# A nanobody against the cluster-binding domain of NfuA

The surface this nanobody covers runs from a highly charged helical face, across a loop, to strands where valines sit among aspartates. It belongs to the 4Fe-4S-binding domain of the Fe-S cluster biogenesis protein NfuA from Sporomusaceae.

Target sequence: MSENALEDKLKQVMDEKVRPLLAAHQGDIQVVDVKAGIVTVRLTGACATCPGSRSTVADIVETQIKEALPEIKKVVLVEQSVSSELIAEALRLLRHER

Starting nanobody: DVQLVESGGGLVQAGGSLRVSCAASGRLFRFMNMGWFRQAPGKEREFVAAIASYRDITYYADSVKGRFTISRDSAKNTVYLQMNSLKPEDTAVYYCAANLGNIFSPLDDEGEYDYWGQGTQVTVSS

Numbering is sequential along each chain and follows no antibody scheme. Every structure is predicted and every outcome computed, with nothing measured. Each mutant is built from and compared with the current lead, the best design so far. Mutated residues always belong to the nanobody, whose binding loops are CDR1, CDR2 and CDR3.

## Around the target's Asp28 and helical face

I103L changes a CDR3 isoleucine that rests against target Asp28 and hydrogen-bonds to it through the backbone. The mutant ranks about level and is not kept. Leucine makes the same contacts, so side-chain branching seems to matter little here.

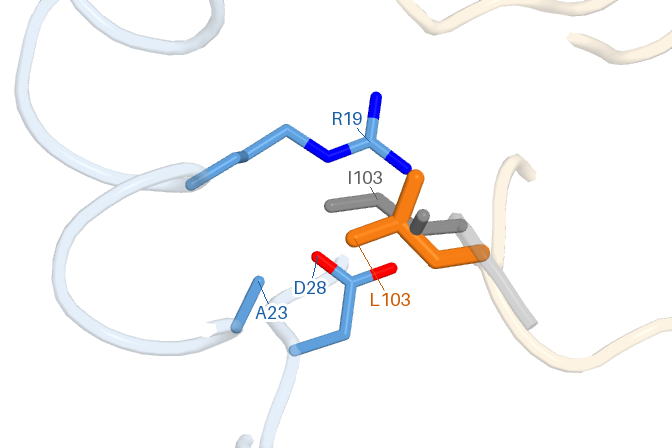
I103L, with the old side chain gray, the new one orange, and target Arg19, Ala23 and Asp28 blue. The close-ups each come from a single predicted structure, whose polar contacts are dashed; the text counts only contacts that most of the models share.

R30I replaces a CDR1 arginine that lies against target Lys11 and forms salt bridges with target Glu7 and Asp8. The calculation has no clear preference, and arginine stays. Isoleucine still touches target Glu7 and Lys11, while binder Leu28 gains target Val34, perhaps offsetting the lost charge pairing.

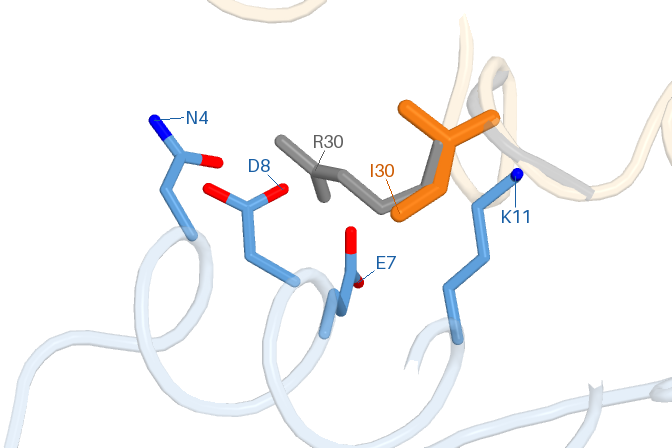
R30I beside target Glu7, Asp8 and Lys11.

Y54F, N99A and I103L come together. Tyr54 in CDR2 contacts target Asp15 and Arg19, Asn99 has no steady target partner, and Ile103 meets target Asp28. This mutant comes out far ahead in the prediction and becomes the current lead. Phe54 adds target Pro20, while contacts at the other positions are unchanged. Since I103L alone is neutral, the gain probably involves nonpolar packing by Phe54, an effect of Ala99 on loop shape, or both.

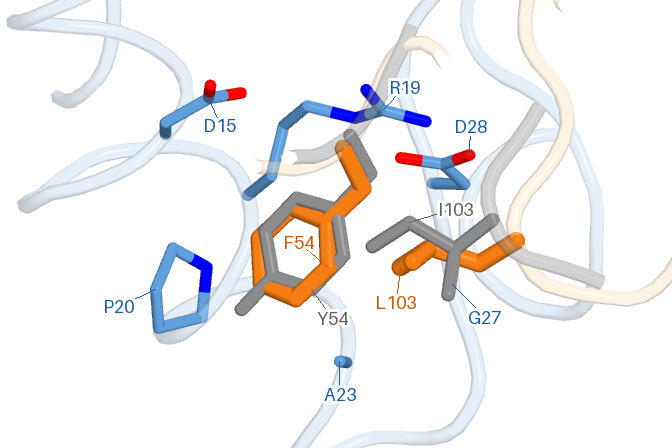
I103L and Y54F with target Asp15, Arg19, Pro20 and Asp28.

N102D alters a CDR3 asparagine that only grazes target Arg19, Asp28 and Gln30. It ranks far lower, and no reliable binding pose emerges. A new negative charge near target Asp28 may be responsible.

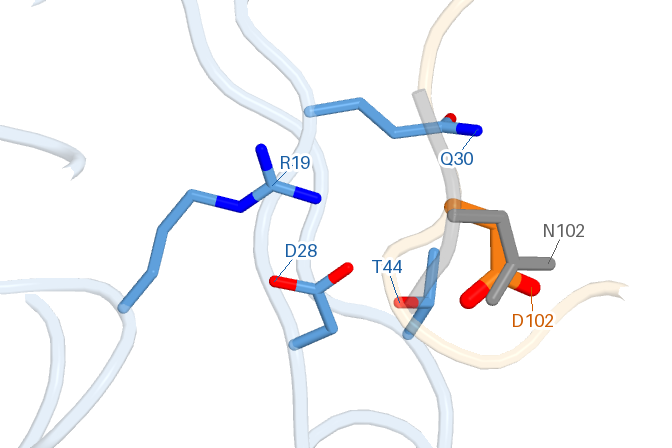
N102D overlaid on the earlier design's pose, near target Arg19, Asp28 and Gln30.

L28Y, F54R and L103Q span all three loops. Leu28 sits on target Val31 and Val32, Phe54 on target Asp15, Arg19 and Pro20, and Leu103 on target Asp28. The calculation strongly disfavors the combination and cannot place it with confidence. Making these hydrophobic side chains more polar plausibly spoils their packing, though none can be singled out.

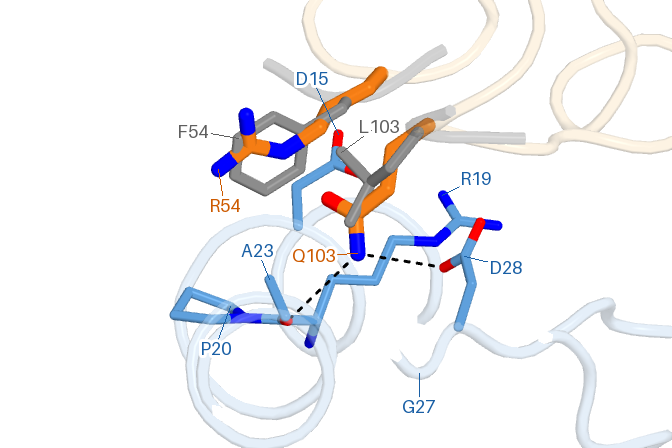
L103Q and F54R with target Asp15, Arg19, Pro20 and Asp28.

Another mutant combines S53Q, R55F and L100A. Ser53 hydrogen-bonds to target Lys11 and Arg19, Arg55 hydrogen-bonds to target Asp15, and Leu100 brushes the strands around target Gln30. It falls far behind, with no dependable pose. Disrupted CDR2 hydrogen bonding is one possible cause.

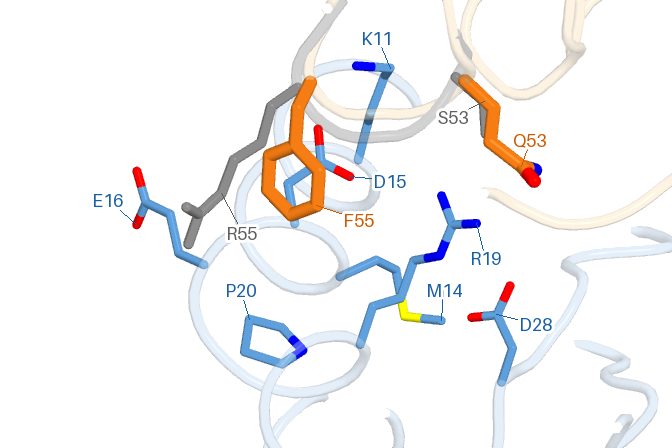
R55F and S53Q overlaid on the earlier design's pose, near target Lys11, Asp15 and Arg19.

R30Y swaps the arginine paired with target Glu7 and Asp8 for an aromatic residue. The mutant ranks lower. Tyrosine keeps the packing but loses the salt bridges. Because isoleucine is tolerated in the starting design, charge alone is an incomplete explanation, and ring bulk or the changed background may contribute.

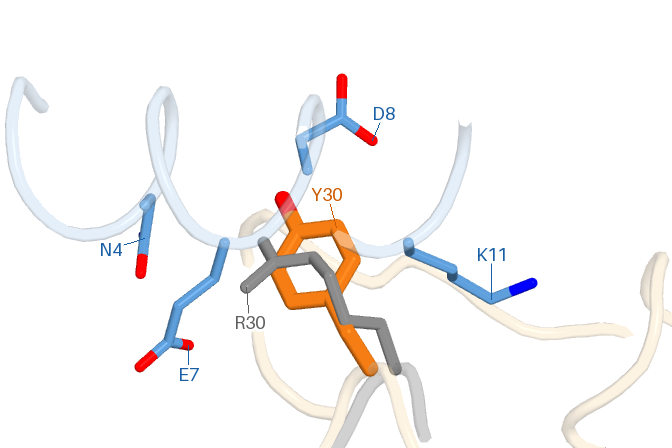
R30Y beside target Glu7, Asp8 and Lys11.

R55G, N102G and F104G remove side chains from Arg55 on target Asp15, the lightly engaged Asn102, and Phe104 on target Gln26, Gly27 and Asp28. The prediction puts this mutant far behind. Gly55 retains only its backbone hydrogen bond, and Gly104 has no steady contact. Binder Phe54 also loses target Pro20, and binder Gly101 its hydrogen bond to target Gln30. Lost packing and floppier loops could both matter.

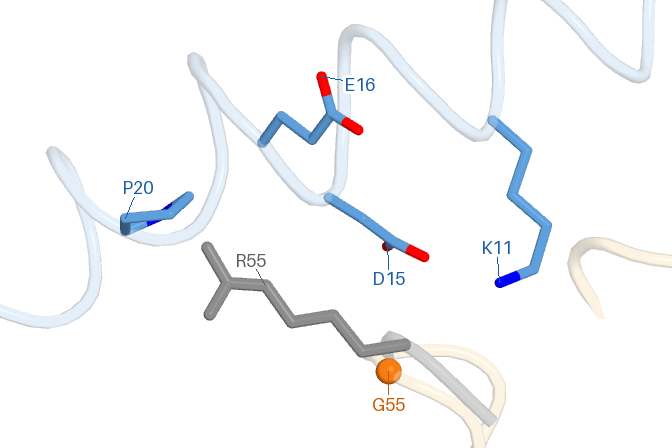
R55G with target Lys11, Asp15, Glu16 and Pro20.

## Behind the contact surface and along the target's strands

N33D in CDR1 and I57T in CDR2 change residues with no steady target contact. The pair is favored by the calculation and joins the current lead. Neither new residue engages the target, so contacts do not explain the gain.

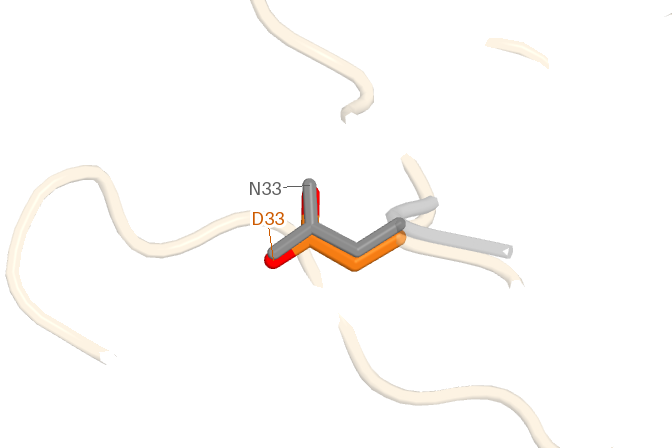
N33D, with no target residue close enough to draw.

L100H and L103E replace leucines lying against target Gln30 and Asp28, respectively. The mutant ranks far lower. His100 hardly reaches its partner, and Glu103 keeps its backbone hydrogen bond but brings negative charge beside target Asp28. Repulsion and poorer packing probably outweigh a new hydrogen bond from binder Asn102 to target Thr44.

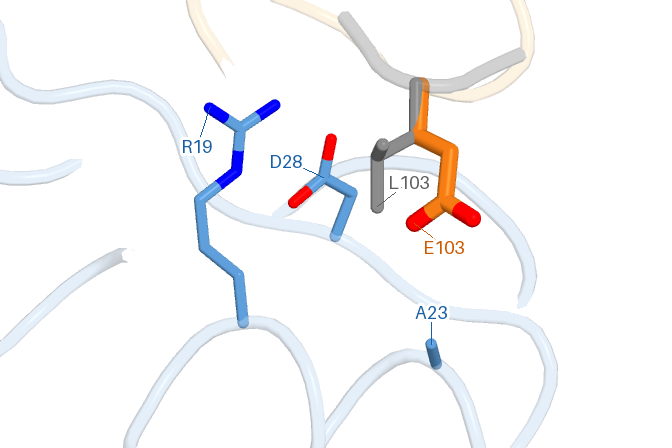
L103E beside target Arg19, Ala23 and Asp28.

L28D changes the CDR1 leucine covering target Val31, Val32 and Asp33. It is heavily disfavored, and the prediction settles on no clear pose. A carboxylate is likely costly to bury against valines, especially beside another acid.

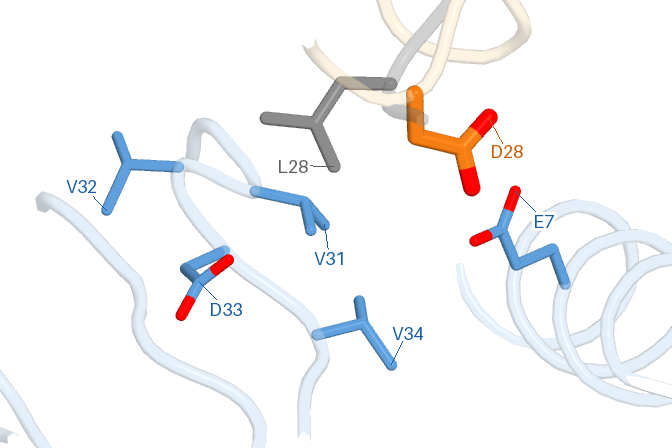
L28D overlaid on the earlier design's pose, near target Val31, Val32, Asp33 and Val34.

## Where the target's helix and strands meet

F31L replaces the CDR1 ring nestled against target Leu10, Lys11 and Val31. The mutant comes out far behind. The pose shifts, Leu31 meets target Val82 and Leu86 instead, and binder Arg27 loses its salt bridge to target Glu7. The original site seems to need the ring's size and shape as well as its hydrophobicity.

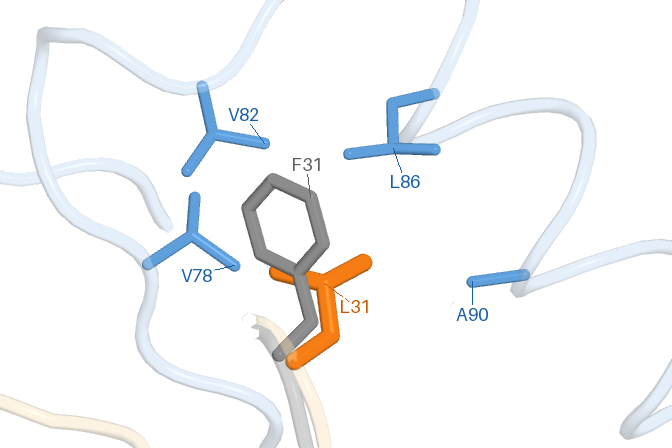
F31L with the old binder overlaid on the new pose, near target Val82 and Leu86.

S53W, L100V and F104Y alter the serine bonded to target Lys11 and Arg19, the leucine on target Gln30, and the ring spanning target Gln26 to Asp28. Together they rank lower. Trp53 trades the hydrogen bond to target Arg19 for packing there and on target Met14, and Val100 keeps its partner. Tyr104 leaves target Asp28 but bonds to the backbone of target Gly27. Packing also grows elsewhere, so added contact may not repay a lost polar interaction.

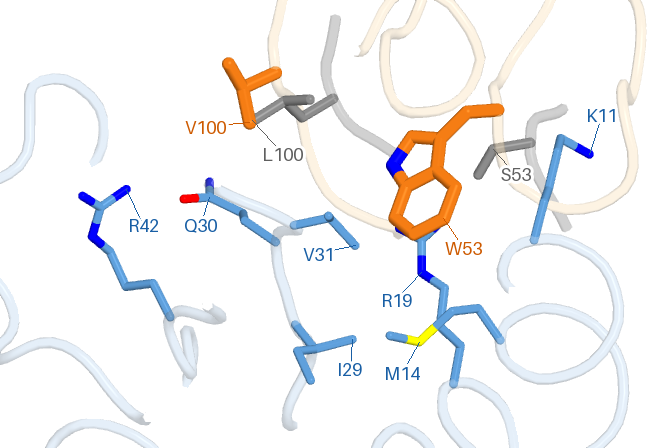
S53W and L100V with target Lys11, Met14, Arg19 and Gln30.

F31I and R55H change the ring against target Leu10, Lys11 and Val31 and the arginine bonded to target Asp15. The calculation strongly disfavors them, leaving the pose uncertain. Losing the ring could be enough, as F31L suggests, but the histidine's share is unknown.

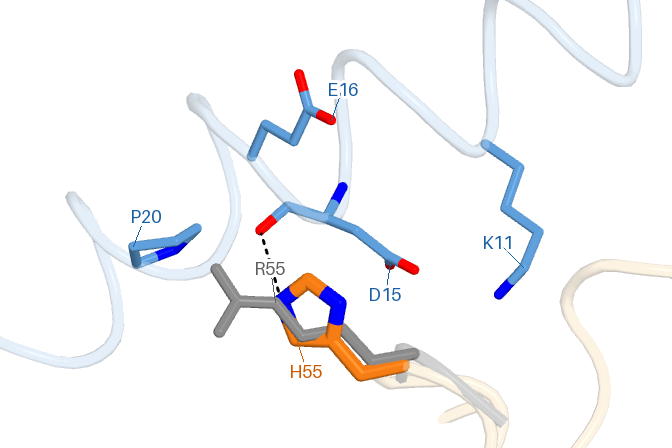
R55H with target Lys11, Asp15, Glu16 and Pro20.

R30S, F54Y and L100H affect the salt bridges to target Glu7 and Asp8, the ring on target Asp15, Arg19 and Pro20, and the contact with target Gln30. This mutant comes out behind. Ser30 only skims target Lys11, and His100 scarcely meets target Gln30. Tyr54 retains the ring's contacts, including target Pro20, so the other mutations are the more evident suspects.

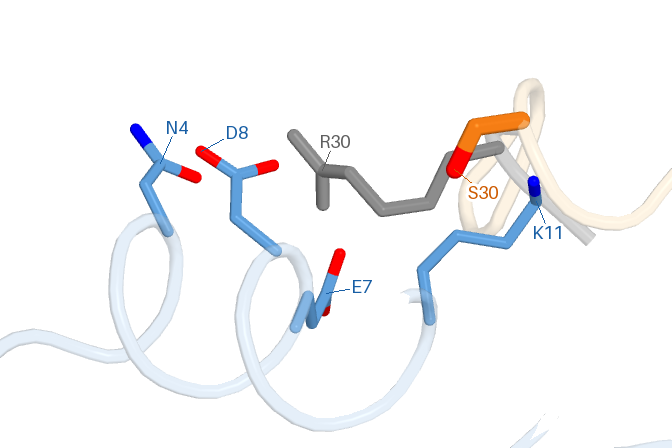
R30S beside target Glu7, Asp8 and Lys11.

## Around the edges of the interface

R27S, D56G and L103I are tried together. Arg27 pairs with target Glu7 and Asp33 and bonds to the backbone of target Val34, Asp56 grazes target Lys11, and Leu103 holds target Asp28. The mutant ranks far lower. It adopts a different pose, with Ser27 just reaching target Val82, Gly56 disengaged, and Ile103 on target Val31. Since isoleucine and leucine are interchangeable in the starting design, loss of the arginine anchor is a plausible cause, though Gly56 may contribute.

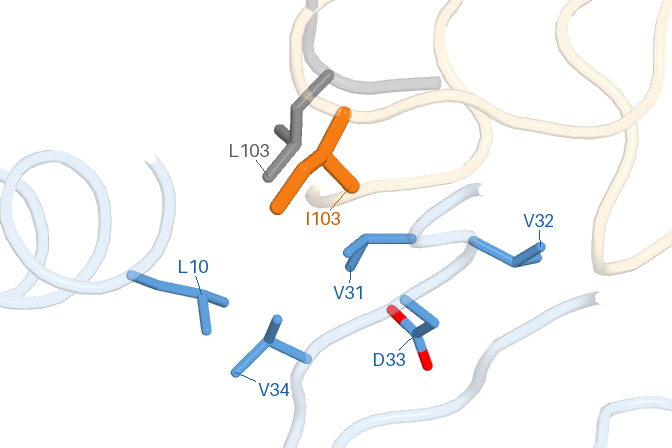
L103I with the old binder overlaid on the new pose, near target Leu10, Val31 and Val32.

M32Y changes a CDR1 methionine that has no steady target partner. The prediction favors it, and it is carried forward. Tyrosine makes no steady contact either, but binder Leu28 gains target Val34 while binder Arg27 loses its salt bridge to target Glu7. The benefit may come indirectly, through the shape of CDR1.

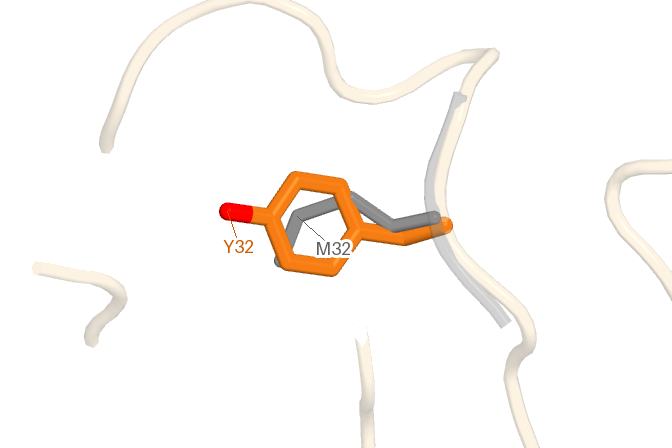
M32Y, with no target residue near enough to show.

F54H and F104Y exchange the rings lying on target Asp15, Arg19 and Pro20 and on target Gln26 to Asp28. The result is roughly a tie, so the current lead stands. Both new rings keep those contacts, with His54 adding a hydrogen bond to target Asp15 and Tyr104 one to the backbone of target Gly27. Binder Leu28 trades target Val32 for target Glu7. The new bonds may only repay the cost of stripping water from polar groups.

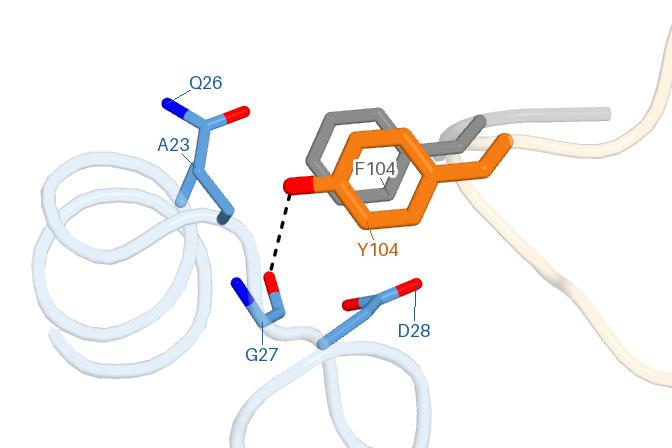
F104Y beside target Gln26, Gly27 and Asp28.

## The whole interface

The best design carries M32Y, N33D, Y54F, I57T, N99A and I103L, and ranks far above the start, with a confidently predicted interface.

Final nanobody: DVQLVESGGGLVQAGGSLRVSCAASGRLFRFYDMGWFRQAPGKEREFVAAIASFRDTTYYADSVKGRFTISRDSAKNTVYLQMNSLKPEDTAVYYCAAALGNLFSPLDDEGEYDYWGQGTQVTVSS

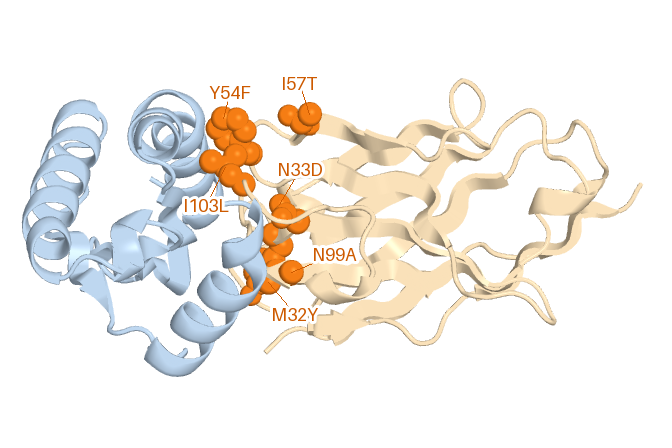
The final complex, with the target pale blue, the binder pale orange, and side chains that differ from the start as orange spheres.

In CDR1, the predictions most clearly favor Phe31 between the target's helix and strand, and a hydrophobic Leu28 over its valines. Binder Arg27 and Arg30 complement the nearby acids, although isoleucine can replace Arg30 in the starting design.

In CDR2, they favor a small, polar Ser53, a ring at 54, and Arg55 against target Asp15. In CDR3, they favor Leu100, an aliphatic residue at 103 with its backbone bonded to target Asp28, and an aromatic residue at 104. Most of these preferences rest on combined mutations and are less certain. Binder positions without steady target contact also count, as Tyr32 and the Asp33 and Thr57 pair show.

The calculations argue against acids at binder positions 28, 102 and probably 103, against an aliphatic replacement for Phe31, and against cutting several interface side chains back to glycine at once.